# An antibody Fv against secreted Ly-6/uPAR domain-containing protein 2

The target is secreted Ly-6/uPAR domain-containing protein 2 from Vulpes: MRLLLGLLLAAALSLEPARALSCHQCKGFGGCLHPSTCPWGSNYCVSIATRVPFSVIDMPLVTKSCYSGCPDIATLGLGPHVSIVCCQFSLCNTD

The starting Fv, with its heavy chain (HC) and light chain (LC) each numbered sequentially, is: VH: QVQLVQSGSELKKPGASVKVSCKASEYKITELIINWVKQAPGQGFEWMGWIETVLGKPTYAQGFTGRFVFSLDTSVSTAYLQISSLKAEDTATYYCANDGGGALAYWGQGTTVTVSS VL: DVVMTQTPPSLPVNPGEPASISCRSSQSLLNSNGNTILHWYLQKPGQSPQLLIYKASDRFSGVPDRFSGSGSGTDFTLKISWVEAEDVGVYFCSQELQLPDTFGGGTKLEIK

The two are predicted to dock like this:
């Protein structure tokens, strides 16, 4: 009993290293995936989709990156051809 | 049609700084994705990186992660390339280009930076 | 990095003759949506580059139909069915599938 509880306590107290957030960091029309470790202090994975003028591919340009904070479309005054999606666990900014 | 107008060419001494501007005229800069491309004299193109213009987040190619800074002023629809601690190897024409659908469809006229001692 | 190998480095031609430029990538340029992210540019003397062909084979707006692109996977060709004096300049292939974007070394087309 005591040894088992000690093993469970040791496992619970095992150093869980503060893992840096990982996000996809890439660009691509229609989407992209490229796992990368974020700089220290990043707490969001972000995808930004933009319909650019005179696009030669009928798909939005998707950019993905690490951010500190989640940007708000309304506060930034962005137009209807831009969308932003944020999430907070590693590699969550999928297509 | 997108028009990108760059600032004039510059002659600089080693160790100085330069700031190249790239103004978008037909669209808000936030509707564009601005890439920076270097062309050394008599050579091909080297992609330096881009600035995501919605949030102003730069991405730099390896080799351009130190002395090179991309920035944005959305109030004047302008992107900037700043190069500090200029070296002779920075002598080149620098282009901004809009990523218009998976290709660099629209280019600025180029800004030649000459670094001579 | 994706290496783009372009041949020939110099291409002298007579007006009215065909021309062909080759580009090879170190990796496939086919994306998950079935698009080939390979482009061709022309830089005329003293000018900024202009897009000619995107997605290996699609002509950009205003590009004459004597320009054509072909290829898939890793091997690509730009053809000019007949060369005119205004075609003089340096031709570049590029890829934007993977960062960093990379360019071929260029082909200088000259009139003999």
């Amino acid at each position: 009993m005591r040894l088992l509880l000690g093993l469970l306590l040791a496992a619970a107290l095992s150093l869980e290293p503060a893992r840096a957030l990982s996000c996809h960091q890439c660009k691509g029309f229609g989407g992209c995936l490229h796992p990368s470790t974020c700089p220290w202090g990043s707490n969001y994975c972000v995808s930004i989709a933009t319909r650019v003028p005179f696009s030669v591919i009928d798909m939005p340009l998707v950019t993905k990156s690490c951010y500190s904070g989640c940007p708000d479309i309304a506060t930034l005054g962005l137009g209807p051809h831009v969308s932003i999606v944020c999430c907070q666990f590693s590699l969550c900014n999928t297509d | 049609q997108v028009q990108l107008v760059q600032s004039g060419s510059e002659l600089k001494k080693p160790g100085a700084s330069v700031k190249v501007s790239c103004k978008a005229s037909e669209y808000k800069i936030t509707e564009l994705i601005i890439n920076w491309v270097k062309q050394a004299p008599g050579q091909g193109f080297e992609w330096m990186g881009w600035i995501e213009t919605v949030l102003g987040k730069p991405t730099y190619a390896q080799g351009f992660t130190g002395r090179f800074v991309f920035s944005l002023d959305t109030s004047v629809s302008t992107a900037y390339l700043q190069i500090s601690s200029l070296k002779a190897e920075d002598t080149a024409t620098y282009y901004c280009a809009n990523d218009g659908g998976g290709a660099l469809a629209y280019w600025g006229q180029g800004t030649t930076v000459t670094v001579s001692s | 990095d994706v290496v783009m190998t372009q041949t020939p480095p110099s291409l002298p031609v007579n007006p009215g003759e065909p021309a062909s430029i080759s580009c090879r990538s170190s990796q496939s340029l086919l994306n998950s949506n079935g698009n080939t992210i390979l482009h061709w540019y022309l830089q005329k003397p003293g000018q900024s580059p202009q897009l000619l062909i995107y997605k290996a084979s699609d002509r950009f707006s205003g590009v004459p139909d004597r320009f054509s692109g072909s290829g898939s996977g890793t091997d690509f060709t730009l053809k000019i069915s007949w060369v005119e004096a205004e075609d003089v300049g340096v031709y570049f292939c590029s890829q934007e599938l993977q960062l960093p974007d990379t360019f071929g070394g260029g082909t200088k087309l000259e009139i003999k």

Every structure here, and every verdict on whether a change helps, harms or maintains binding, comes from computation rather than measurement.

## The heavy chain and the target's strands

We begin with proline in place of HC Ile33, asparagine in place of HC Glu52, isoleucine in place of HC Leu55 and phenylalanine in place of HC Lys57. Predicted affinity increases, and this becomes the best design so far.

HC Pro33 keeps the contact with target Leu61, and HC Ile55 keeps those with Ile48, Tyr67 and Pro71. HC Asn52 hydrogen-bonds to Thr63, where glutamate touched Ile48 and bonded to Tyr67. HC Phe57 gives up lysine's hydrogen bond to the Cys66 backbone but spreads across Pro39, Ser65, Cys66 and Tyr67. A ring plausibly suits that surface, though the four changes share the credit.

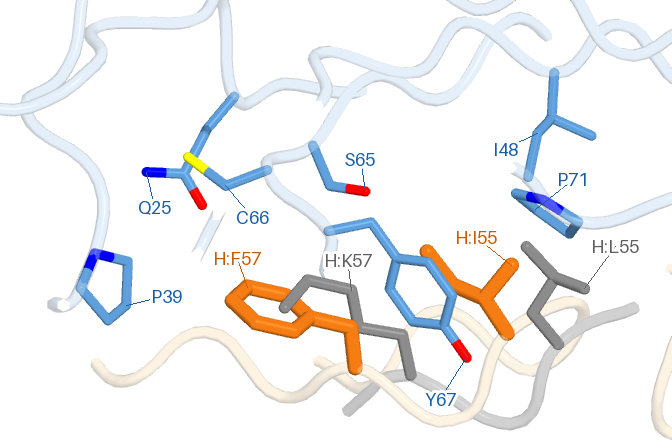
Isoleucine in place of HC Leu55 and phenylalanine in place of HC Lys57 near target Ile48, Cys66 and Tyr67, with old side chains gray, new ones orange and target residues blue. Only one of the repeated predictions is pictured each time, with dashes for its possible hydrogen bonds; a bond that most other predictions lack is treated as absent in the text.

Next come tyrosine in place of HC Ile55, leucine in place of HC Asp99, tyrosine in place of LC Asn35 and phenylalanine in place of LC Tyr54. The combination is predicted to destabilize the complex severely. With no reliable pose, we can only ask what is given up. HC Asp99 formed a salt bridge with target Lys27, which leucine cannot do, and HC Ile55 fitted against Ile48, Tyr67 and Pro71. LC Tyr54 touched Val56 and Ile57, while LC Asn35 had no consistent contact.

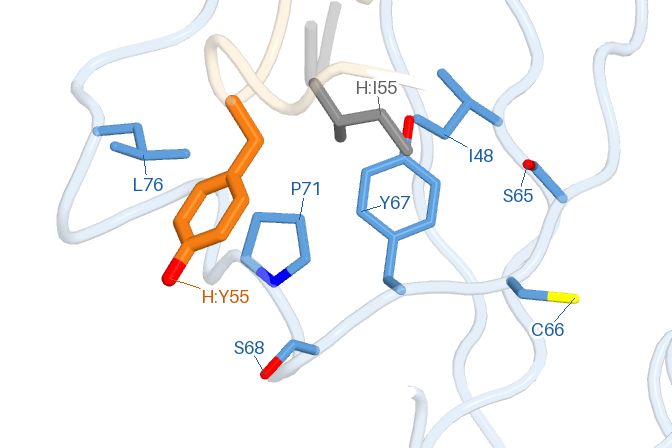
Tyrosine in place of HC Ile55, with target Ile48, Tyr67, Pro71 and Leu76.

## Target Lys27 and the nearby loops

With tyrosine in place of LC Asp101, predicted affinity holds steady. The aspartate's salt bridge to target Lys27 gives way to a hydrogen bond and packing against the same lysine, which HC Pro33 now touches too. Apparently this charge is replaceable, perhaps because HC Asp99 still supplies one. We keep the aspartate.

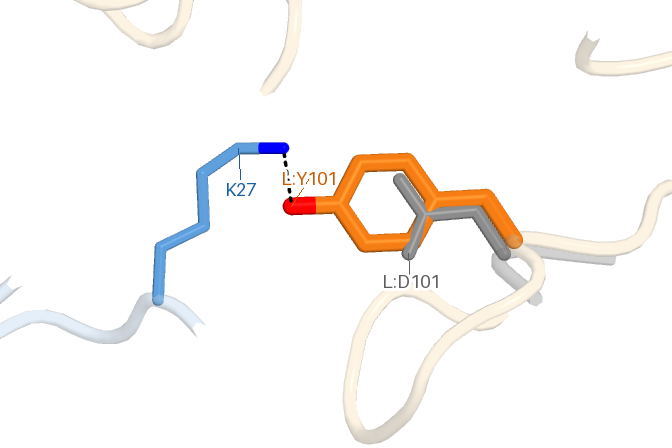
Tyrosine in place of LC Asp101, beside target Lys27.

Lysine in place of LC Tyr54 also leaves predicted affinity about where it was. The tyrosine ring rests against target Val56 and Ile57, whereas lysine only grazes them. That framework contact therefore seems to contribute little, and the change is not kept.

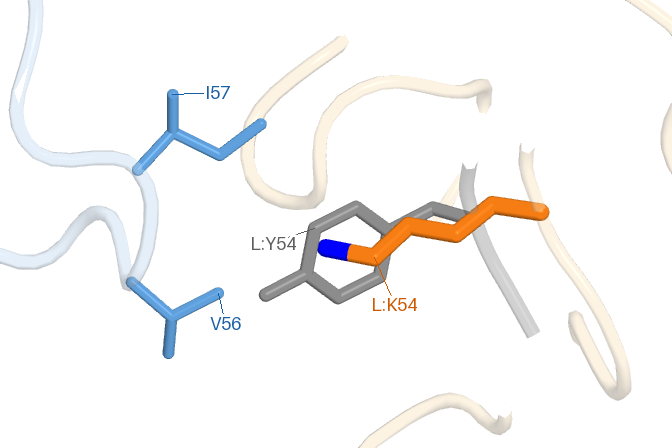
Lysine in place of LC Tyr54, near target Val56 and Ile57.

What about isoleucine in place of HC Leu32? It is predicted neither to stabilize nor to destabilize the complex. Both isomers meet target Val52 and Phe54, although LC Tyr54 loses touch with Ile57 in this variant. The hydrophobic patch seems to accept either shape, and leucine stays.

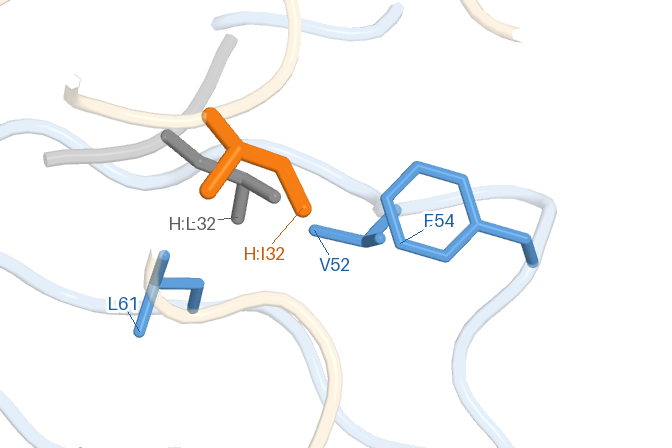
Isoleucine in place of HC Leu32, with target Val52, Phe54 and Leu61.

Leucine in place of LC Asn33 makes no appreciable difference to predicted affinity. A hydrogen bond to the backbone of target Gly30 becomes a nonpolar contact with that residue, and HC Phe57 slips off Pro39. The hydrogen bond appears dispensable, but the trade gains nothing, so we retain asparagine.

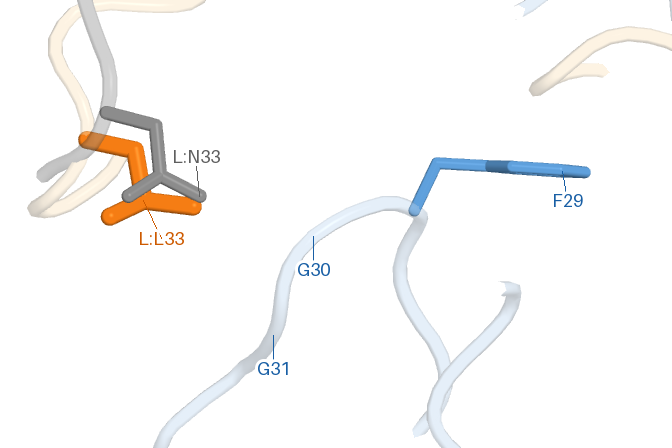
Leucine in place of LC Asn33, beside target Phe29, Gly30 and Gly31.

Now take glycine in place of HC Asp99 and arginine in place of HC Gly102. Predicted affinity decreases, and the model cannot place the antibody with confidence. Glycine removes the salt bridge to target Lys27. Arginine adds bulk and positive charge where HC Gly102 merely brushed Phe29 and Ile57. Either could be responsible, and both are dropped.

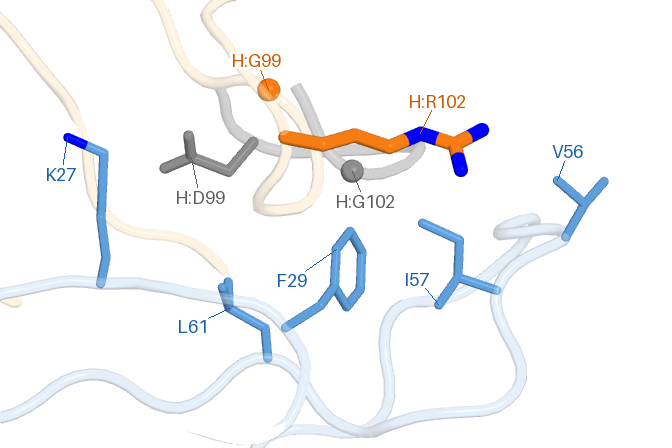
Glycine in place of HC Asp99 and arginine in place of HC Gly102, with target Lys27, Phe29 and Ile57.

## The Ile48 patch and the surroundings of Lys27

Leucine in place of HC Thr30, together with tyrosine in place of HC Ile55, is predicted to destabilize the complex. Again the pose is uncertain. HC Thr30 had only a glancing contact with target Leu78, while HC Ile55 was well seated against Ile48, Tyr67 and Pro71. Tyrosine may be too large there, but the leucine cannot be cleared of blame.

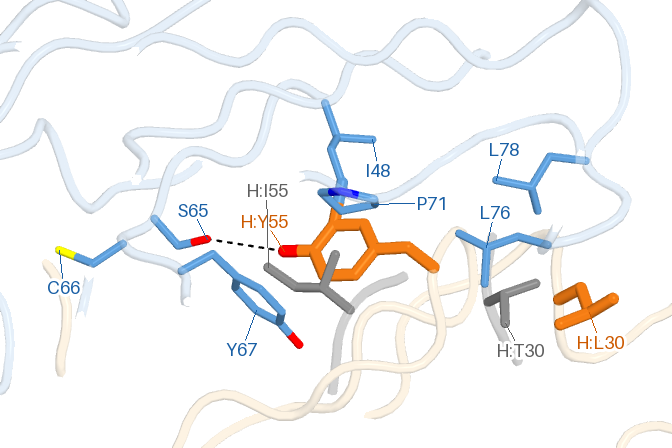
Leucine in place of HC Thr30 and tyrosine in place of HC Ile55, with target Ile48, Tyr67, Pro71 and Leu78.

The next variant has proline in place of HC Asn35, serine in place of LC Asn33, proline in place of LC Glu96 and serine in place of LC Asp101. Predicted affinity decreases, with no dependable pose to inspect. HC Asn35 hydrogen-bonded to target Lys27, LC Asp101 paired with its charge, LC Glu96 lay at its fringe, and LC Asn33 bonded to the Gly30 backbone. Stripping so many polar groups from around a lysine may be costly, and the prolines could also distort the antibody's backbone.

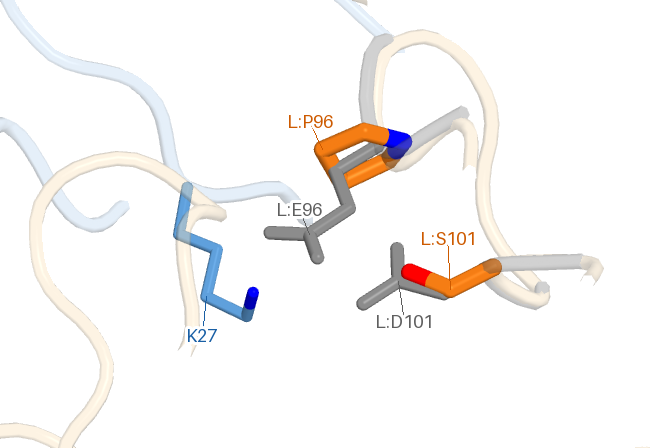
Proline in place of LC Glu96 and serine in place of LC Asp101 near target Lys27, with the variant laid onto the earlier design's pose.

## From target His34 across the heavy-chain face

Glutamine in place of LC Leu99 is predicted to stabilize the complex, and we carry it forward as the best design so far. Leucine lay against target Cys26; glutamine lies against His34. Meanwhile HC Trp50 picks up Cys26, and HC Pro33 reaches Lys27. A polar amide may suit this edge better than a hydrocarbon does. Notice that the gain comes even though LC Asp101 loses its salt bridge to Lys27, another sign that this pairing is optional.

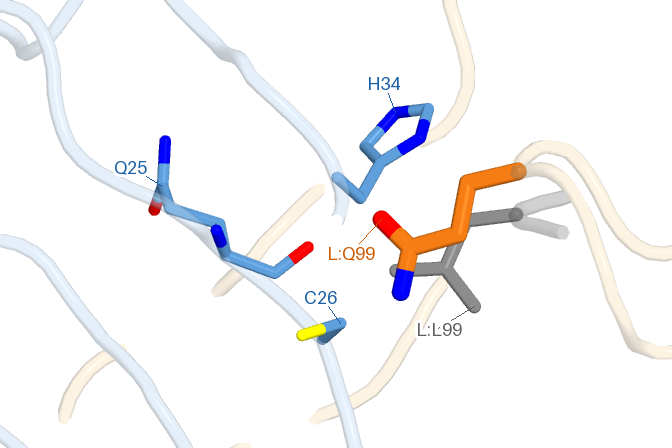
Glutamine in place of LC Leu99, with target Gln25, Cys26 and His34.

With threonine in place of HC Glu31 and tryptophan in place of HC Asp99, predicted affinity decreases. Tryptophan touches target Lys27, Gly28, Phe29 and Leu61, but the salt bridge is gone. Threonine only skims Pro53, where glutamate made firm contact. HC Phe57 also loses Pro39, and LC Tyr54 loses Ile57. Broader packing may be a poor substitute for a charge partner, although the two changes are not separated.

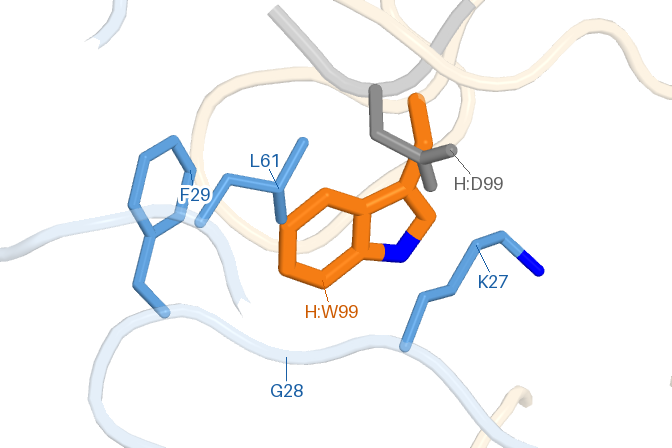
Tryptophan in place of HC Asp99, with target Lys27, Gly28, Phe29 and Leu61.

We then try methionine in place of HC Pro33 and tyrosine in place of HC Ile55. Predicted affinity decreases sharply, and no trustworthy pose emerges. The compact proline sat against target Lys27, Leu61 and Thr63, and the isoleucine against Ile48, Tyr67 and Pro71, so both replacements could crowd the interface. Tyrosine here has now appeared in three losing variants, which is suggestive, but it has always had company.

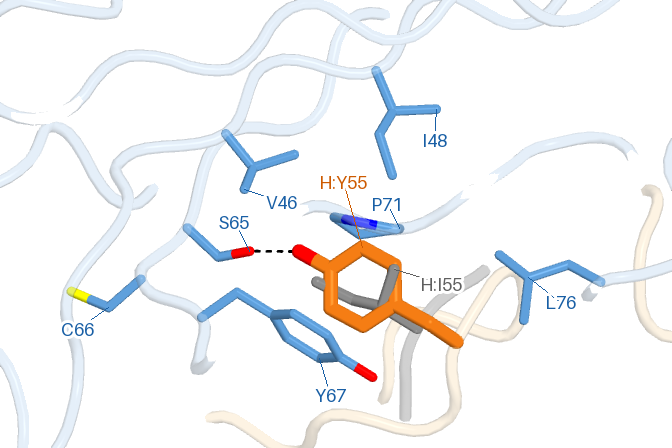
Tyrosine in place of HC Ile55, with target Val46, Ile48, Tyr67 and Pro71.

Proline in place of HC Leu32, paired with arginine in place of LC Gln99, is predicted to destabilize the complex greatly. The binding geometry is unresolved. Proline could bend the loop that held leucine against target Val52 and Phe54, while arginine brings a long, charged side chain to the spot where glutamine met His34. We cannot tell which matters more.

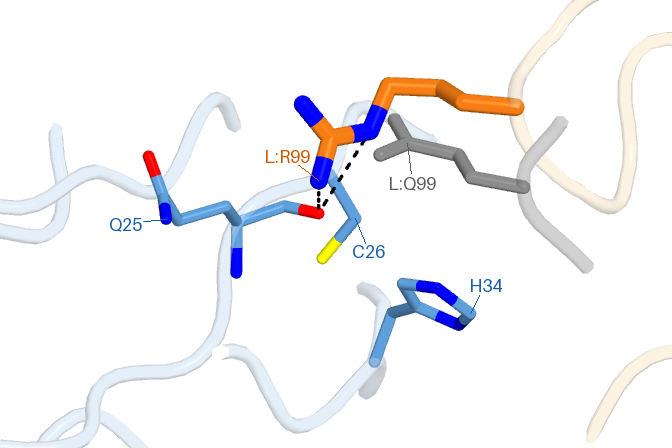
Arginine in place of LC Gln99, with target Gln25, Cys26 and His34.

For arginine in place of HC Asn35 and threonine in place of HC Val54, the decrease in predicted affinity is large. Asparagine hydrogen-bonded to target Lys27; arginine puts a positive charge beside that positive charge. Threonine contacts Leu78 instead of valine's partner, Ile48, and HC Trp50 loses Cys26. Repulsion is a natural suspect, though the polar threonine among hydrophobic residues may contribute.

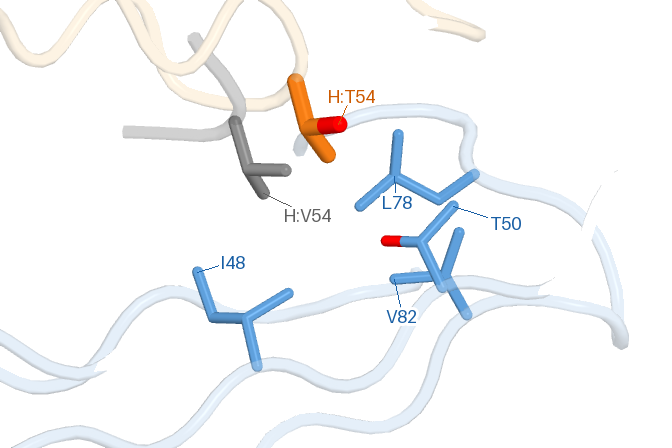
Threonine in place of HC Val54, with target Ile48, Thr50, Leu78 and Val82.

## The Ser55 loop and the heavy chain's second CDR

Consider aspartate in place of HC Gly101 and aspartate in place of LC Gln98. Predicted affinity increases substantially, making this the best design so far. The glycine hardly reached target Phe29 and Ile57, but HC Asp101 hydrogen-bonds to Ser55 and to the backbone of Val56. LC Asp98 just brushes His34, where glutamine had no lasting contact. Elsewhere, HC Phe57 gains contact with Ser65 and LC Tyr54 loses Ile57. Anchoring the target loop through hydrogen bonds looks the likelier explanation, but neither aspartate is tested alone.

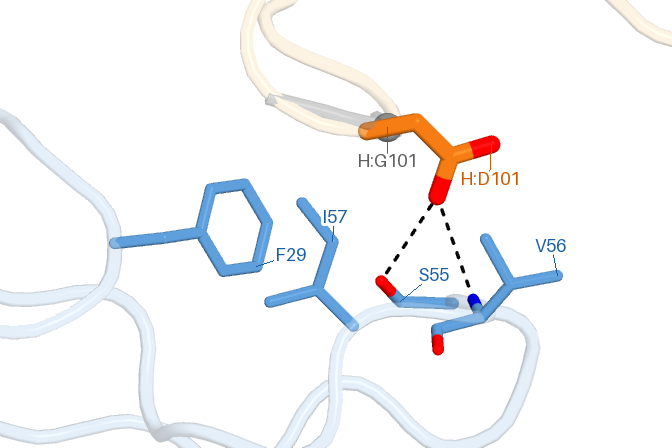
Aspartate in place of HC Gly101, with target Phe29, Ser55, Val56 and Ile57.

Isoleucine in place of HC Pro58 is predicted to destabilize the complex markedly. Proline scarcely touched target Gln25 and isoleucine makes no persistent contact, so direct interactions explain little. Look instead at the neighbors: HC Asn52 loses a hydrogen bond to Ser65, HC Ile55 loses a backbone hydrogen bond to Tyr67, and HC Glu31 leaves Pro53. New contacts with Gln25, Leu61 and Ser55 do not compensate. The proline probably holds its loop in shape, and it stays.

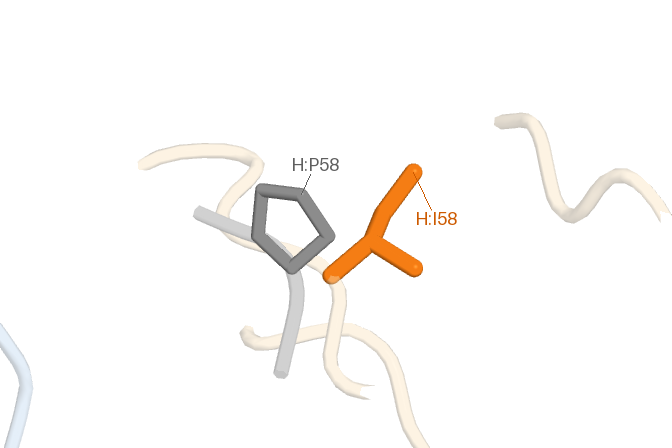
Isoleucine in place of HC Pro58, with no target residue close enough to be drawn.

With isoleucine in place of HC Val54, predicted affinity decreases. Isoleucine keeps valine's contact with target Ile48 and adds Val82, so the contacts do not account for the loss. An extra contact is no guarantee of a better design, and we keep valine.

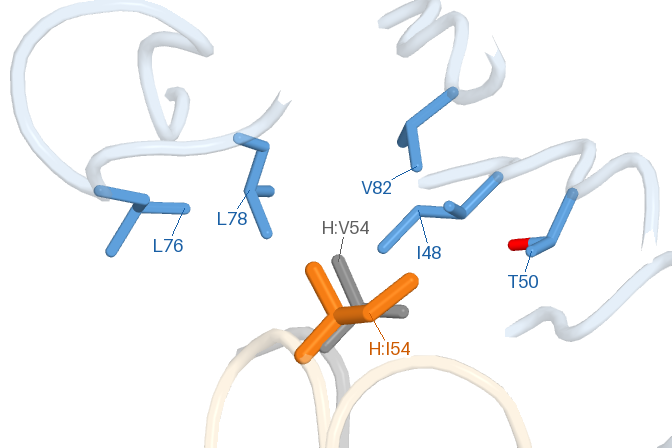
Isoleucine in place of HC Val54, with target Ile48, Leu76, Leu78 and Val82.

Tryptophan in place of HC Leu32, along with glutamate in place of HC Asp101, is predicted to destabilize the complex. Tryptophan keeps target Val52 but loses Phe54, as do HC Val2 and HC Tyr27. Glutamate has aspartate's charge but is longer, and it makes neither of the hydrogen bonds to Ser55 and Val56. LC Asn33 gains a bond to the Phe29 backbone, to no avail. Both replacements may simply be too big for this loop.

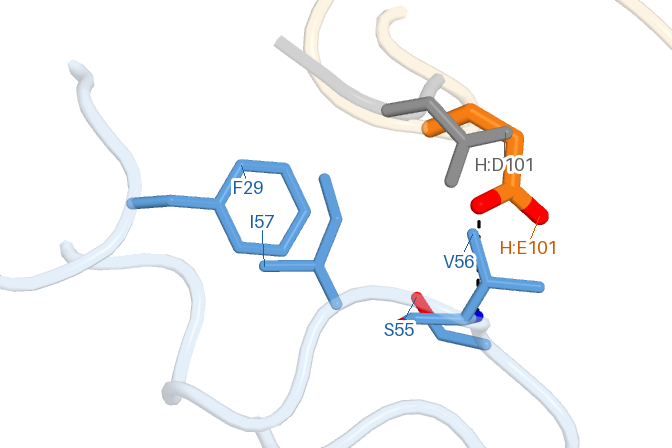
Glutamate in place of HC Asp101, with target Phe29, Ser55, Val56 and Ile57.

## What the target wants from a binder

The best design overall carries HC Pro33, HC Asn52, HC Ile55, HC Phe57, HC Asp101, LC Asp98 and LC Gln99. Its interface is modelled with confidence, and its predicted affinity is far above that of the starting Fv.

Its sequence is: VH: QVQLVQSGSELKKPGASVKVSCKASEYKITELPINWVKQAPGQGFEWMGWINTVIGFPTYAQGFTGRFVFSLDTSVSTAYLQISSLKAEDTATYYCANDGDGALAYWGQGTTVTVSS VL: DVVMTQTPPSLPVNPGEPASISCRSSQSLLNSNGNTILHWYLQKPGQSPQLLIYKASDRFSGVPDRFSGSGSGTDFTLKISWVEAEDVGVYFCSQELDQPDTFGGGTKLEIK

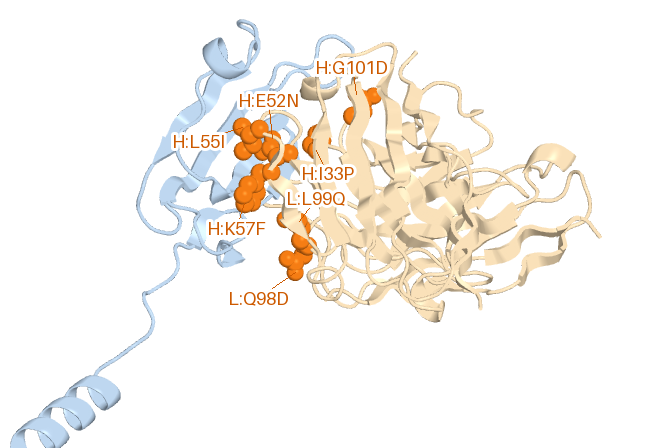
The final complex, with the target pale blue, the binder pale orange and side chains that differ from the start as orange spheres.

The predictions favor an interface carried mostly by the heavy chain. Around target Lys27, they favor a negative charge at HC Asp99 and a neutral hydrogen-bond partner at HC Asn35, with HC Pro33 and HC Trp50 packed alongside. Along the target's strands, they favor modest aliphatic side chains at HC Val54 and HC Ile55 against Ile48, an aromatic HC Phe57 over Tyr67, and a small amide at HC Asn52 for Thr63 and Ser65. HC Pro58 appears to support this arrangement.

On the loop from target Val52 to Val56, the favored pairing is leucine or isoleucine at HC position 32 for the hydrophobic side chains, and a short aspartate at HC position 101 for hydrogen bonds. In the light chain, LC Gln99 meets His34 and, in the final model, bonds to the Gln25 backbone. LC positions 33, 54 and 101 each tolerate the single change tried.

The clearest things to avoid are isoleucine at HC position 58 or 54, each unfavorable by itself. On evidence from combined changes, the predictions also argue against removing HC Asp99, placing positive charge beside target Lys27, and adding bulk at HC positions 32, 33, 55 and 101.